# Reading a minibinder's interface with a Mor domain protein

Target sequence: MAKFPKGFSLQASPIQAALSEDRTEDAKTLIVEILRTGKADYVVQGLAADLLKPPKRPRGRKRALPRYWSEISEQFNWLRGDGVLYEEALRQLAKKFGCSETHVRTAIRTYQEAKEAHDEASRE

Starting binder sequence: SPEEERDSLMRMLEGFEEMHDDMSGNEEMSDLIAKRGYQVYAIYLVYLSSSTEKKVGYFREAVKIFRRMKRRYERVKRRQ

Predicted complex (target, then binder):
């Protein structure tokens, strides 16, 4: 039986909405509720970790997950267009945004899949 | 409105999970529902980060994907 990919999270979707709308206290409340159930998936655990240990970047740049993933993906495409090798681009972006290379891969994949779905719909 | 679109997207994601759970005994349908659900989830995340003028396009794409999957799901459900 096929599972949803690990990055698919119903638990995280309202949290991600709150973060994208700068409703940080709402997002924290949702995260705490889910953590207390003992059933938080790894997406929610990652969101909780990011709030507890913010990235090293200077304050003033918000880490709303959907916005953050869009920025990572756009800069990845820019680096690739400049001839930076795939693995090196991942390392640079992970360092720049203060996150893991796995997180960078997830952001890039998520953005690319949305773009492909958009392109398919446009042909019809 | 963006708030209504956001809430609708979240309900679509819940709908994919419900259909997926219901089709646990049908591997072909389970695989397809999971794939389409992930596509809509990816669209949801890009939607959240998109400018207001681009949001409608992403929302309409998600609706198309969800409606097509739901129609196929209901057809298969009737045959089971």
């Amino acid at each position: 039986m096929a599972k949803f990919p690990k990055g698919f999270s119903l638990q995280a979707s309202p949290i991600q909405a709150a973060l994208s709308e700068d409703r940080t206290e709402d997002a924290k409340t949702l995260i705490v509720e889910i953590l207390r159930t003992g059933k938080a998936d790894y997406v929610v655990q990652g969101l909780a970790a990011d709030l507890l240990k913010p990235p090293k970047r200077p304050r003033g740049r918000k880490r709303a997950l959907p916005r953050y993933w869009s920025e990572i993906s756009e800069q990845f495409n820019w680096l690739r267009g400049d001839g930076v090798l795939y693995e090196e681009a991942l390392r640079q972006l992970a360092k720049k945004f203060g996150c893991s290379e796995t997180h960078v891969r997830t952001a890039i994949r998520t953005y690319q899949e949305a773009k492909e779905a958009h392109d398919e719909a446009s042909r019809e | 409105s963006p708030e209504e679109e956001r809430d609708s997207l979240m309900r679509m994601l819940e709908g994919f999970e419900e259909m997926h759970d219901d089709m646990s005994g049908n591997e072909e349908m389970s695989d397809l529902i999971a794939k389409r659900g992930y596509q809509v989830y990816a669209i949801y995340l890009v939607y959240l980060s998109s400018s207001t003028e681009k949001k409608v396009g992403y929302f309409r794409e998600a609706v198309k994907i969800f409606r097509r999957m739901k129609r196929r799901y209901e057809r298969v459900k009737r045959r089971q």

The target is a Mor transcription activator domain-containing protein from Hyphomicrobiales, and the binder is an 80-residue helical miniprotein. The site combines the target's N-terminal loop, including Phe4 and Phe8, the helix that follows it, a patch around Trp69, and a helix running through His118.

All structures and binding effects described here are computed, not measured. Each round alters the baseline, the best design so far, and is compared with it. Substitutions always refer to the binder.

## Round 1: Tyr41Val

Q: Tyr41, on binder helix 2, lies against target Gly7, Phe8 and Ser9 and hydrogen-bonds to Gln16. What happens with valine?

A: The result is a large predicted loss, and the baseline stays. The variant cannot be placed reliably on the target. Valine probably lacks the reach to cover the loop, and it has no hydroxyl for Gln16.

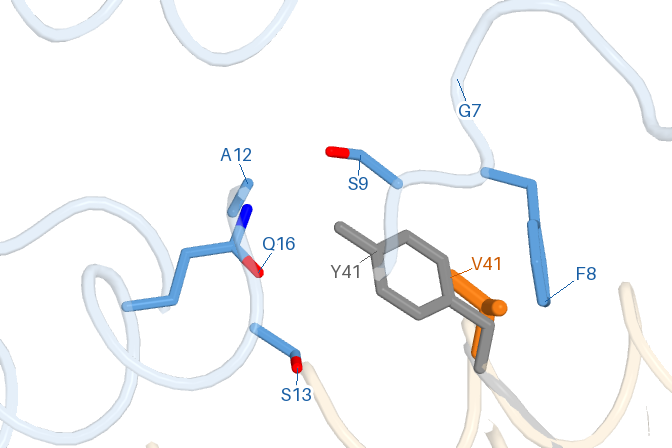
Tyr41Val overlaid on the earlier pose, with the old side chain in gray, the new one in orange, and target residues including Phe8 and Gln16 in blue. Each close-up shows one of several predicted models, with close polar atoms joined by dashes; the text goes by what most predictions agree on, which may be fewer bonds.

## Round 2: Met10Tyr

Q: Met10, on binder helix 1, rests against target Ser13 and Pro14. How does tyrosine compare?

A: It is predicted to bind worse, so methionine stays. The binding geometry is uncertain, but a rigid ring may fit this surface less readily than a flexible chain.

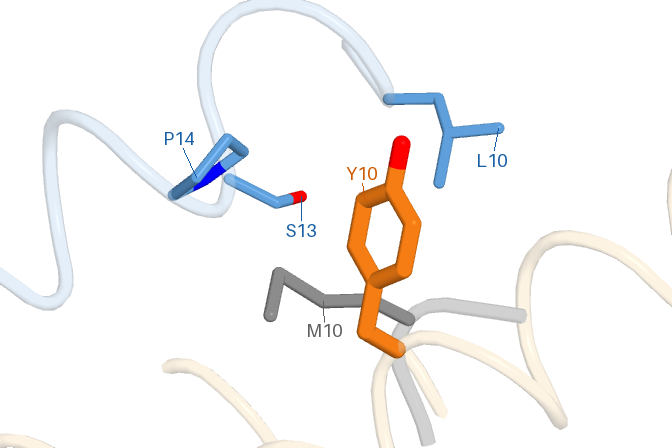
Met10Tyr beside target Leu10, Ser13 and Pro14.

## Round 3: Tyr38Leu

Q: On binder helix 2, Tyr38 contacts target Pro5 and Phe8. What does leucine do here?

A: Predicted affinity is lower, and the substitution is dropped. Leucine keeps Pro5 but loses Phe8. Binder Glu17 and Ala42 also lose target Phe4 and Glu113, respectively, while binder Val46 gains target Ser70. Leucine may give up the ring's coverage without offering a polar interaction in return.

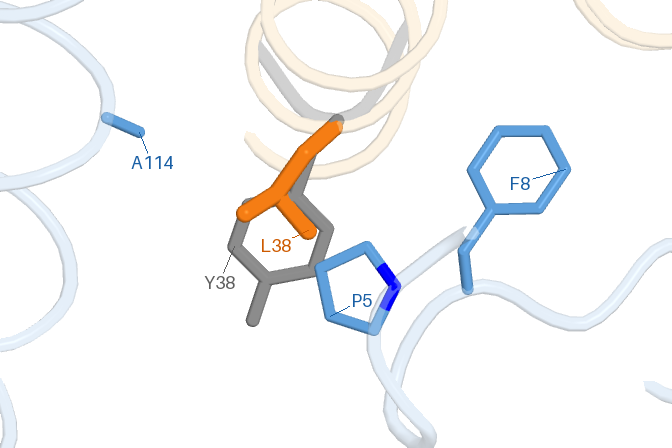
Tyr38Leu near target Pro5, Phe8 and Ala114, with the old binder overlaid on the new pose.

## Round 4: Glu61His

Q: Glu61, on binder helix 3, touches and hydrogen-bonds to target His118. How does histidine fare?

A: It is expected to reduce affinity sharply, so the baseline is unchanged. No dependable pose emerges. One possibility is that a bulky ring is hard to accommodate next to His118.

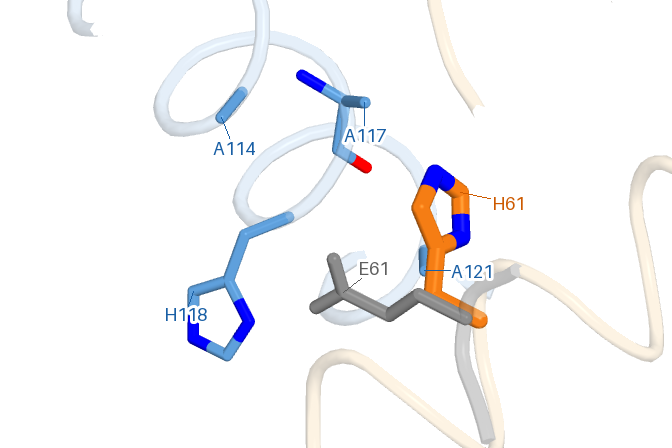
Glu61His overlaid on the earlier pose, near target Ala117 and His118.

## Round 5: Tyr58Trp

Q: Tyr58, on binder helix 3, makes no consistent contact with the target. What changes with tryptophan?

A: This variant is predicted to bind better and becomes the baseline. Trp58 meets target Ala114, and binder Phe16 picks up target Phe4. The larger ring plausibly bridges a gap to the target helix, where alanine's small side chain leaves room for it.

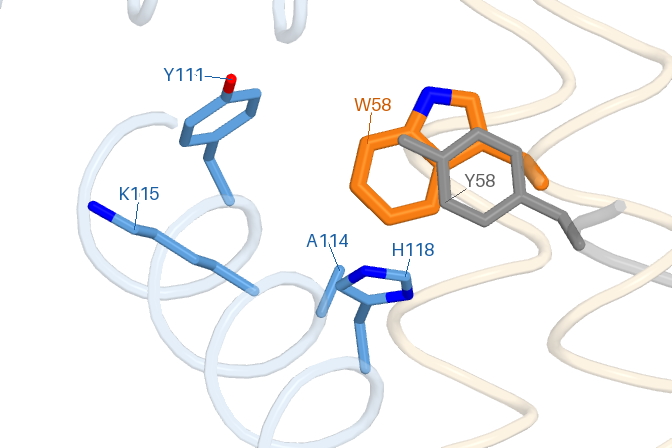
Tyr58Trp with target Tyr111, Ala114, Lys115 and His118.

## Round 6: Arg6Lys

Q: Arg6, on binder helix 1, lies against target Ala17 and Glu21, forming a salt bridge with Glu21 near the target's positively charged Arg23. What is the effect of lysine?

A: Predicted affinity is far lower, and arginine stays. Lysine keeps the salt bridge, the Ala17 contact and the proximity to Arg23, but no longer fits closely against Glu21. Arginine's broad, flat end may matter, though this modest change hardly explains the size of the loss.

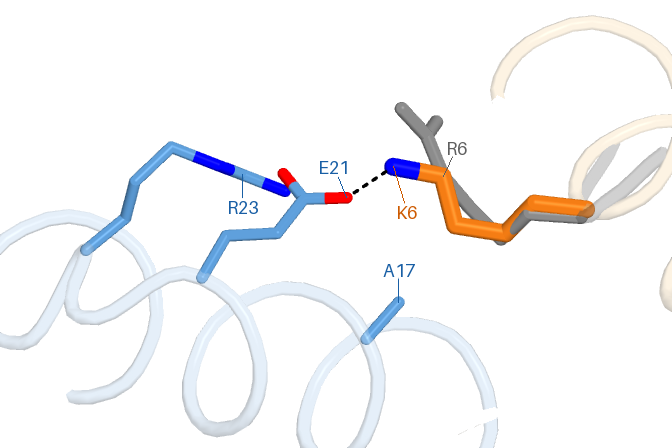
Arg6Lys beside target Ala17, Glu21 and Arg23.

## Round 7: Tyr44Gln

Q: Tyr44, on binder helix 2, leans on target Ser13 and hydrogen-bonds to its backbone. What follows from glutamine?

A: The substitution is predicted to be strongly deleterious and is discarded. Its contacts cannot be assigned with confidence. Glutamine can form hydrogen bonds, but probably cannot reproduce a rigid ring that both covers the surface and positions a hydroxyl.

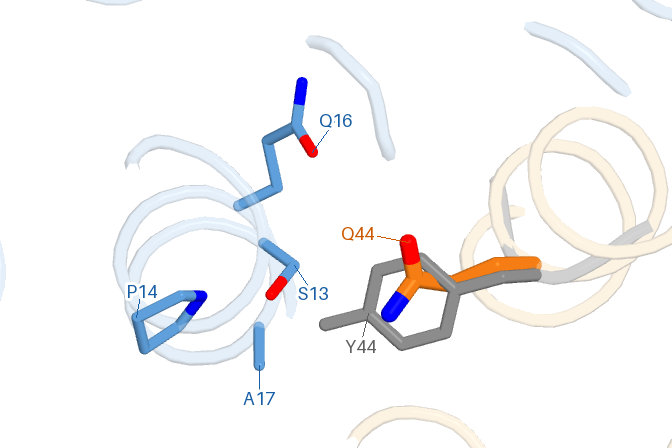
Tyr44Gln overlaid on the earlier pose, near target Ser13 and Gln16.

## Round 8: Leu13Val

Q: Leu13, on binder helix 1, only grazes target Phe8, Leu10 and Ser13. Does valine make a difference?

A: It brings a large predicted loss, so leucine remains. The pose is unresolved, and the light original contacts offer little explanation. Valine is shorter and less favorable in helices, so it may disturb the binder's own structure.

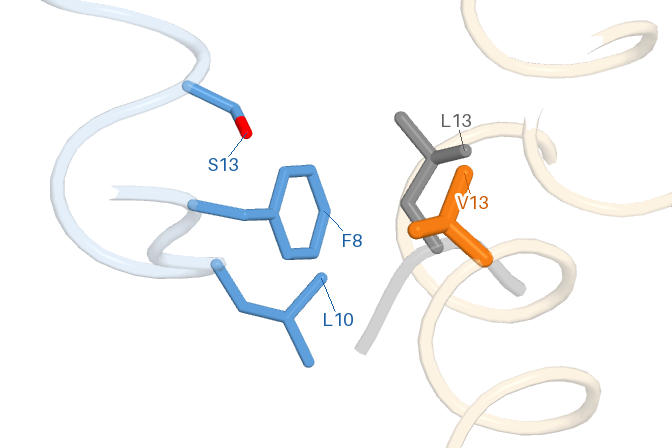
Leu13Val with target Phe8, Leu10 and Ser13.

## Round 9: Tyr44Asn

Q: What if asparagine replaces binder Tyr44, which touches target Ser13 and bonds to its backbone?

A: The variant is predicted to bind much worse and is set aside. As with glutamine, its placement is unreliable. This shorter amide is likely even less able to span the distance to Ser13.

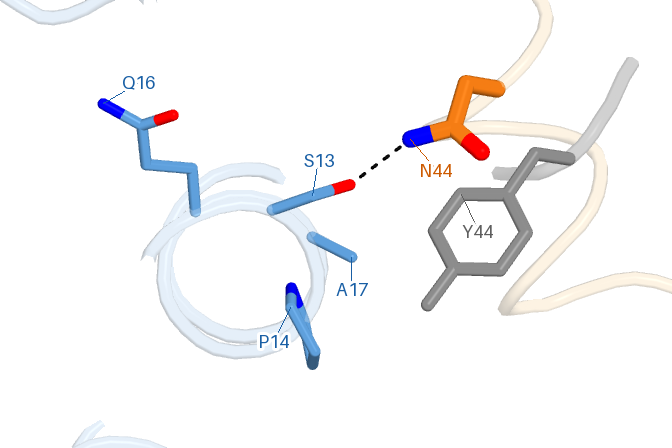
Tyr44Asn near target Ser13, Pro14, Gln16 and Ala17.

## Round 10: Asp31Val and Ser49Tyr

Q: On binder helix 2, Asp31 hydrogen-bonds to the backbone of target Ala2. Binder Ser49 nestles against target Pro66, Arg67 and Trp69 and bonds to the Ser70 backbone. How do valine and tyrosine fare together?

A: The pair is expected to reduce affinity greatly, and neither is kept. There is no trustworthy pose to inspect. Valine's side chain cannot hydrogen-bond, and tyrosine may crowd the space around serine, but either or both could be responsible.

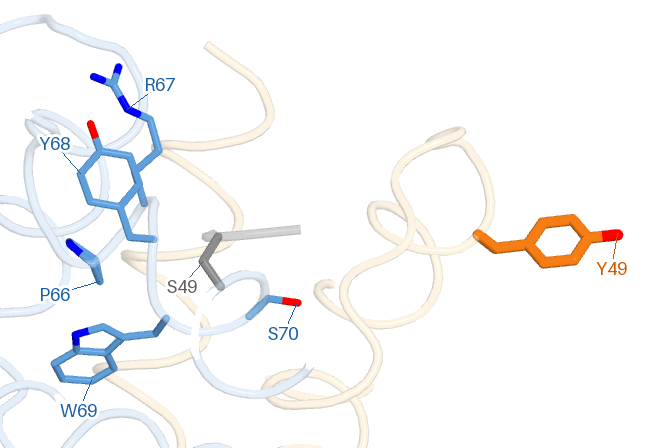
Ser49Tyr overlaid on the earlier pose, beside target Pro66 through Ser70.

## Round 11: Glu17Lys and Tyr38Gln

Q: Glu17, on binder helix 1, touches target Phe4 and Leu10, while binder Tyr38 now touches target Pro5, Phe8 and Glu113. What comes of lysine and glutamine?

A: Together they give a predicted gain, and both enter the baseline. Lys17 retains Phe4 and Leu10. Gln38 keeps Pro5, loses Phe8 and hydrogen-bonds to Glu113. Elsewhere, binder Leu13 settles against target Phe8 and binder Tyr41 bonds to the target's Ser9 backbone, while binder Phe16 leaves target Phe4.

The bond to Glu113, which leucine could not make, may help. Neither substitution is tested alone, however, so the credit cannot be divided.

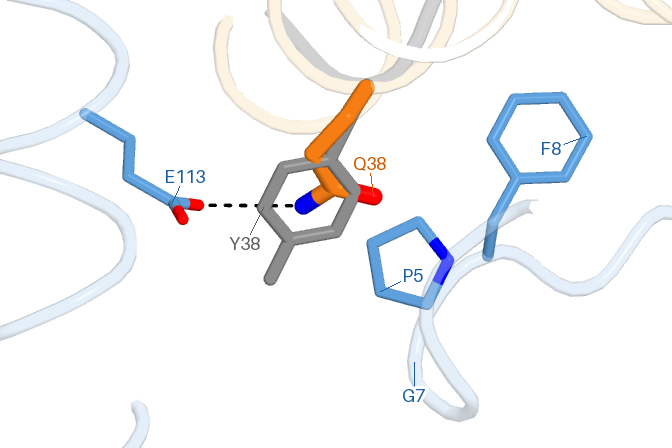
Tyr38Gln with target Pro5, Gly7, Phe8 and Glu113.

## Round 12: Glu61Leu and Ile65Tyr

Q: On binder helix 3, Glu61 bonds to target His118, and binder Ile65 just brushes target Ala117. What do leucine and tyrosine change?

A: The pair is predicted to be roughly neutral, so the baseline stands. Leu61 touches His118 without a hydrogen bond. Tyr65 contacts Ala117 and bonds to its backbone and to target Glu120, while binder Gln39 loses its bond to Glu120. Gains and losses may simply cancel.

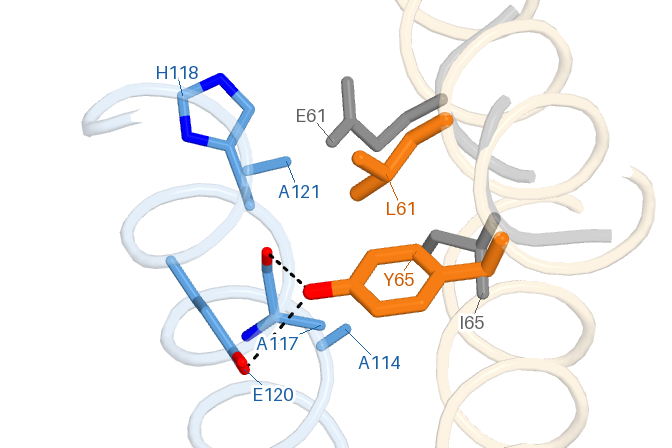
Glu61Leu and Ile65Tyr near target Ala117, His118 and Glu120.

## Round 13: Arg6Trp

Q: Binder Arg6 contacts target Ala17 and pairs with Glu21, close to the like charge of Arg23. How does uncharged tryptophan compare?

A: It is predicted to bind far worse, and arginine is retained. Trp6 touches target Pro14 and Ala17, but the salt bridge disappears. Among other shifts, binder Gln38 loses its bond to target Glu113. Together with the lysine result, this suggests that both charge and shape matter here.

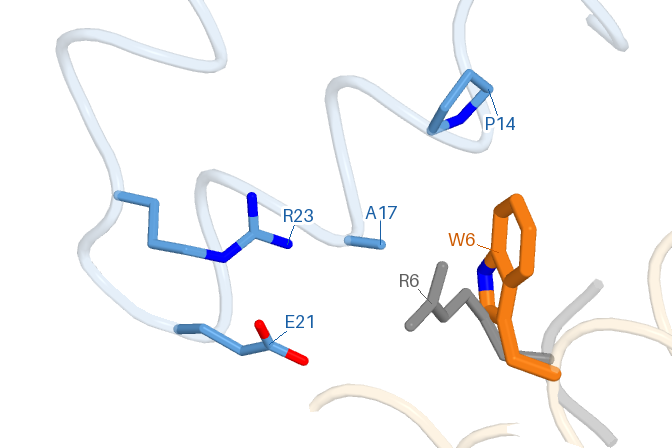
Arg6Trp with target Pro14, Ala17, Glu21 and Arg23.

## Round 14: Ala34Trp and Arg36Tyr

Q: On binder helix 2, Ala34 meets target Phe4, and binder Arg36 forms salt bridges with target Glu120 and Glu124. What happens when both become aromatic?

A: Predicted affinity falls steeply, and the pair is dropped. Trp34 contacts target Phe8 instead of Phe4, while Tyr36 finds no lasting partner. Binder Lys17 and His20 lose Phe4, and His20 loses its bond to the target's Ala2 backbone. Displacement of the target loop, loss of the salt bridges, or both could account for this.

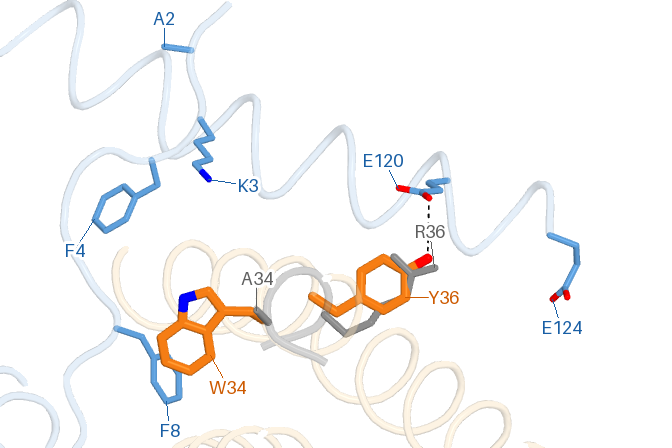
Ala34Trp and Arg36Tyr with target residues including Phe4, Phe8, Glu120 and Glu124.

## Round 15: Tyr41Leu

Q: Binder Tyr41 covers target Gly7 through Ser9 and now bonds to both the Ser9 backbone and Gln16. What does leucine bring?

A: A large predicted loss follows, leaving tyrosine in place. The binding arrangement is again uncertain. Like the valine result, this suggests that hydrophobicity alone cannot replace the ring and its hydroxyl.

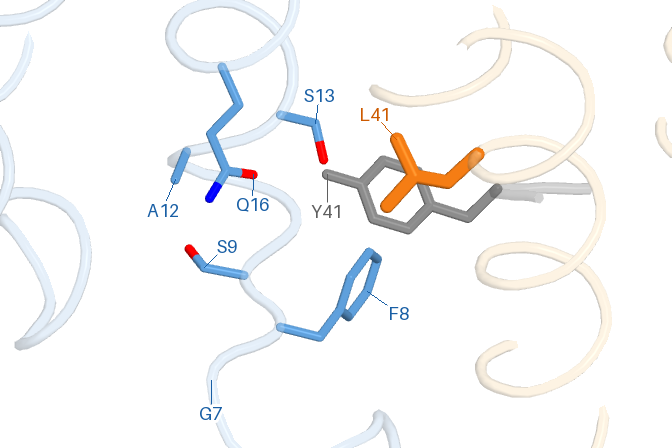
Tyr41Leu near target Gly7, Phe8, Ser9 and Gln16.

## Round 16: Glu61Ser

Q: Binder Glu61 still touches and hydrogen-bonds to target His118. What is the effect of serine?

A: It is expected to enhance affinity and joins the baseline. Ser61 preserves both interactions with His118. Binder Trp58 now reaches His118 too, binder Ile65 meets target Ala117, and binder Phe16 regains target Phe4. A small polar side chain may let the helices approach more closely while keeping the hydrogen bond.

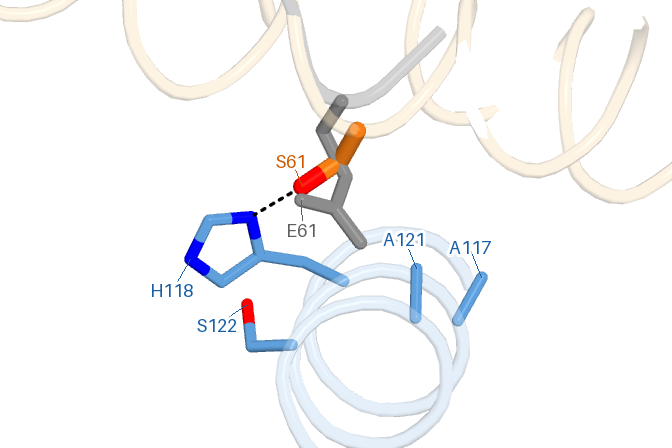
Glu61Ser with target Ala117, His118, Ala121 and Ser122.

## Round 17: Tyr44Glu

Q: Binder Tyr44 still rests on target Ser13 and bonds to its backbone. How does glutamate fare?

A: It is predicted to be strongly deleterious, so tyrosine stays. Glu44 hydrogen-bonds to Ser13, but the backbone bond and close fit are gone. Binder Met10, Phe16 and Leu45 lose target Ser13, Phe4 and Gln16, respectively. As with the amides, a polar group seems insufficient without the ring.

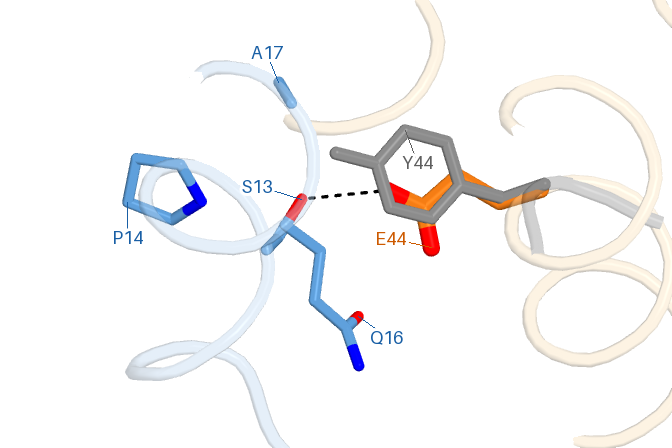
Tyr44Glu beside target Ser13, Pro14, Gln16 and Ala17.

## The final design: Glu17Lys, Tyr38Gln, Tyr58Trp and Glu61Ser

The best design in the series is the baseline from round 16. Its predicted affinity is far higher than the start's, and its interface is modelled with confidence.

Final binder sequence: SPEEERDSLMRMLEGFKEMHDDMSGNEEMSDLIAKRGQQVYAIYLVYLSSSTEKKVGWFRSAVKIFRRMKRRYERVKRRQ

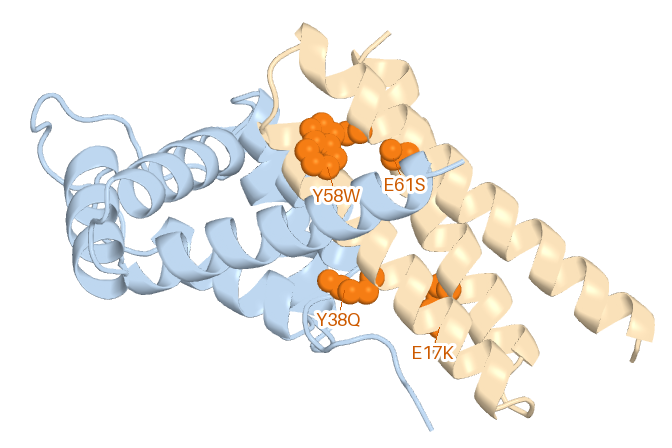
The final complex, with the target in pale blue, the binder in pale orange, and side chains that differ from the start as orange spheres.

## What this target wants from a binder

Along the target's N-terminal loop and helix, the predictions favor tyrosines at binder positions 41 and 44, where they combine broad contact with hydrogen bonds. They also favor binder Arg6 opposite target Glu21, with binder Met10 and Leu13 retained. Binder Lys17 and Gln38 are favored as a pair, the first lying against target Phe4 and Leu10 and the second bonding to target Glu113.

Against the target helix carrying Ala114 and His118, the preferred arrangement is a large aromatic side chain at binder position 58 beside a small hydrogen-bonding one at 61.

On the binder, the predictions argue against aliphatic residues at 41, amides or glutamate at 44, tyrosine at 10, leucine at 38 and histidine at 61. They also disfavor Asp31Val with Ser49Tyr, and Ala34Trp with Arg36Tyr, though these are tested only as pairs. Even conservative substitutions deserve caution, since Arg6Lys and Leu13Val each carry a large predicted cost.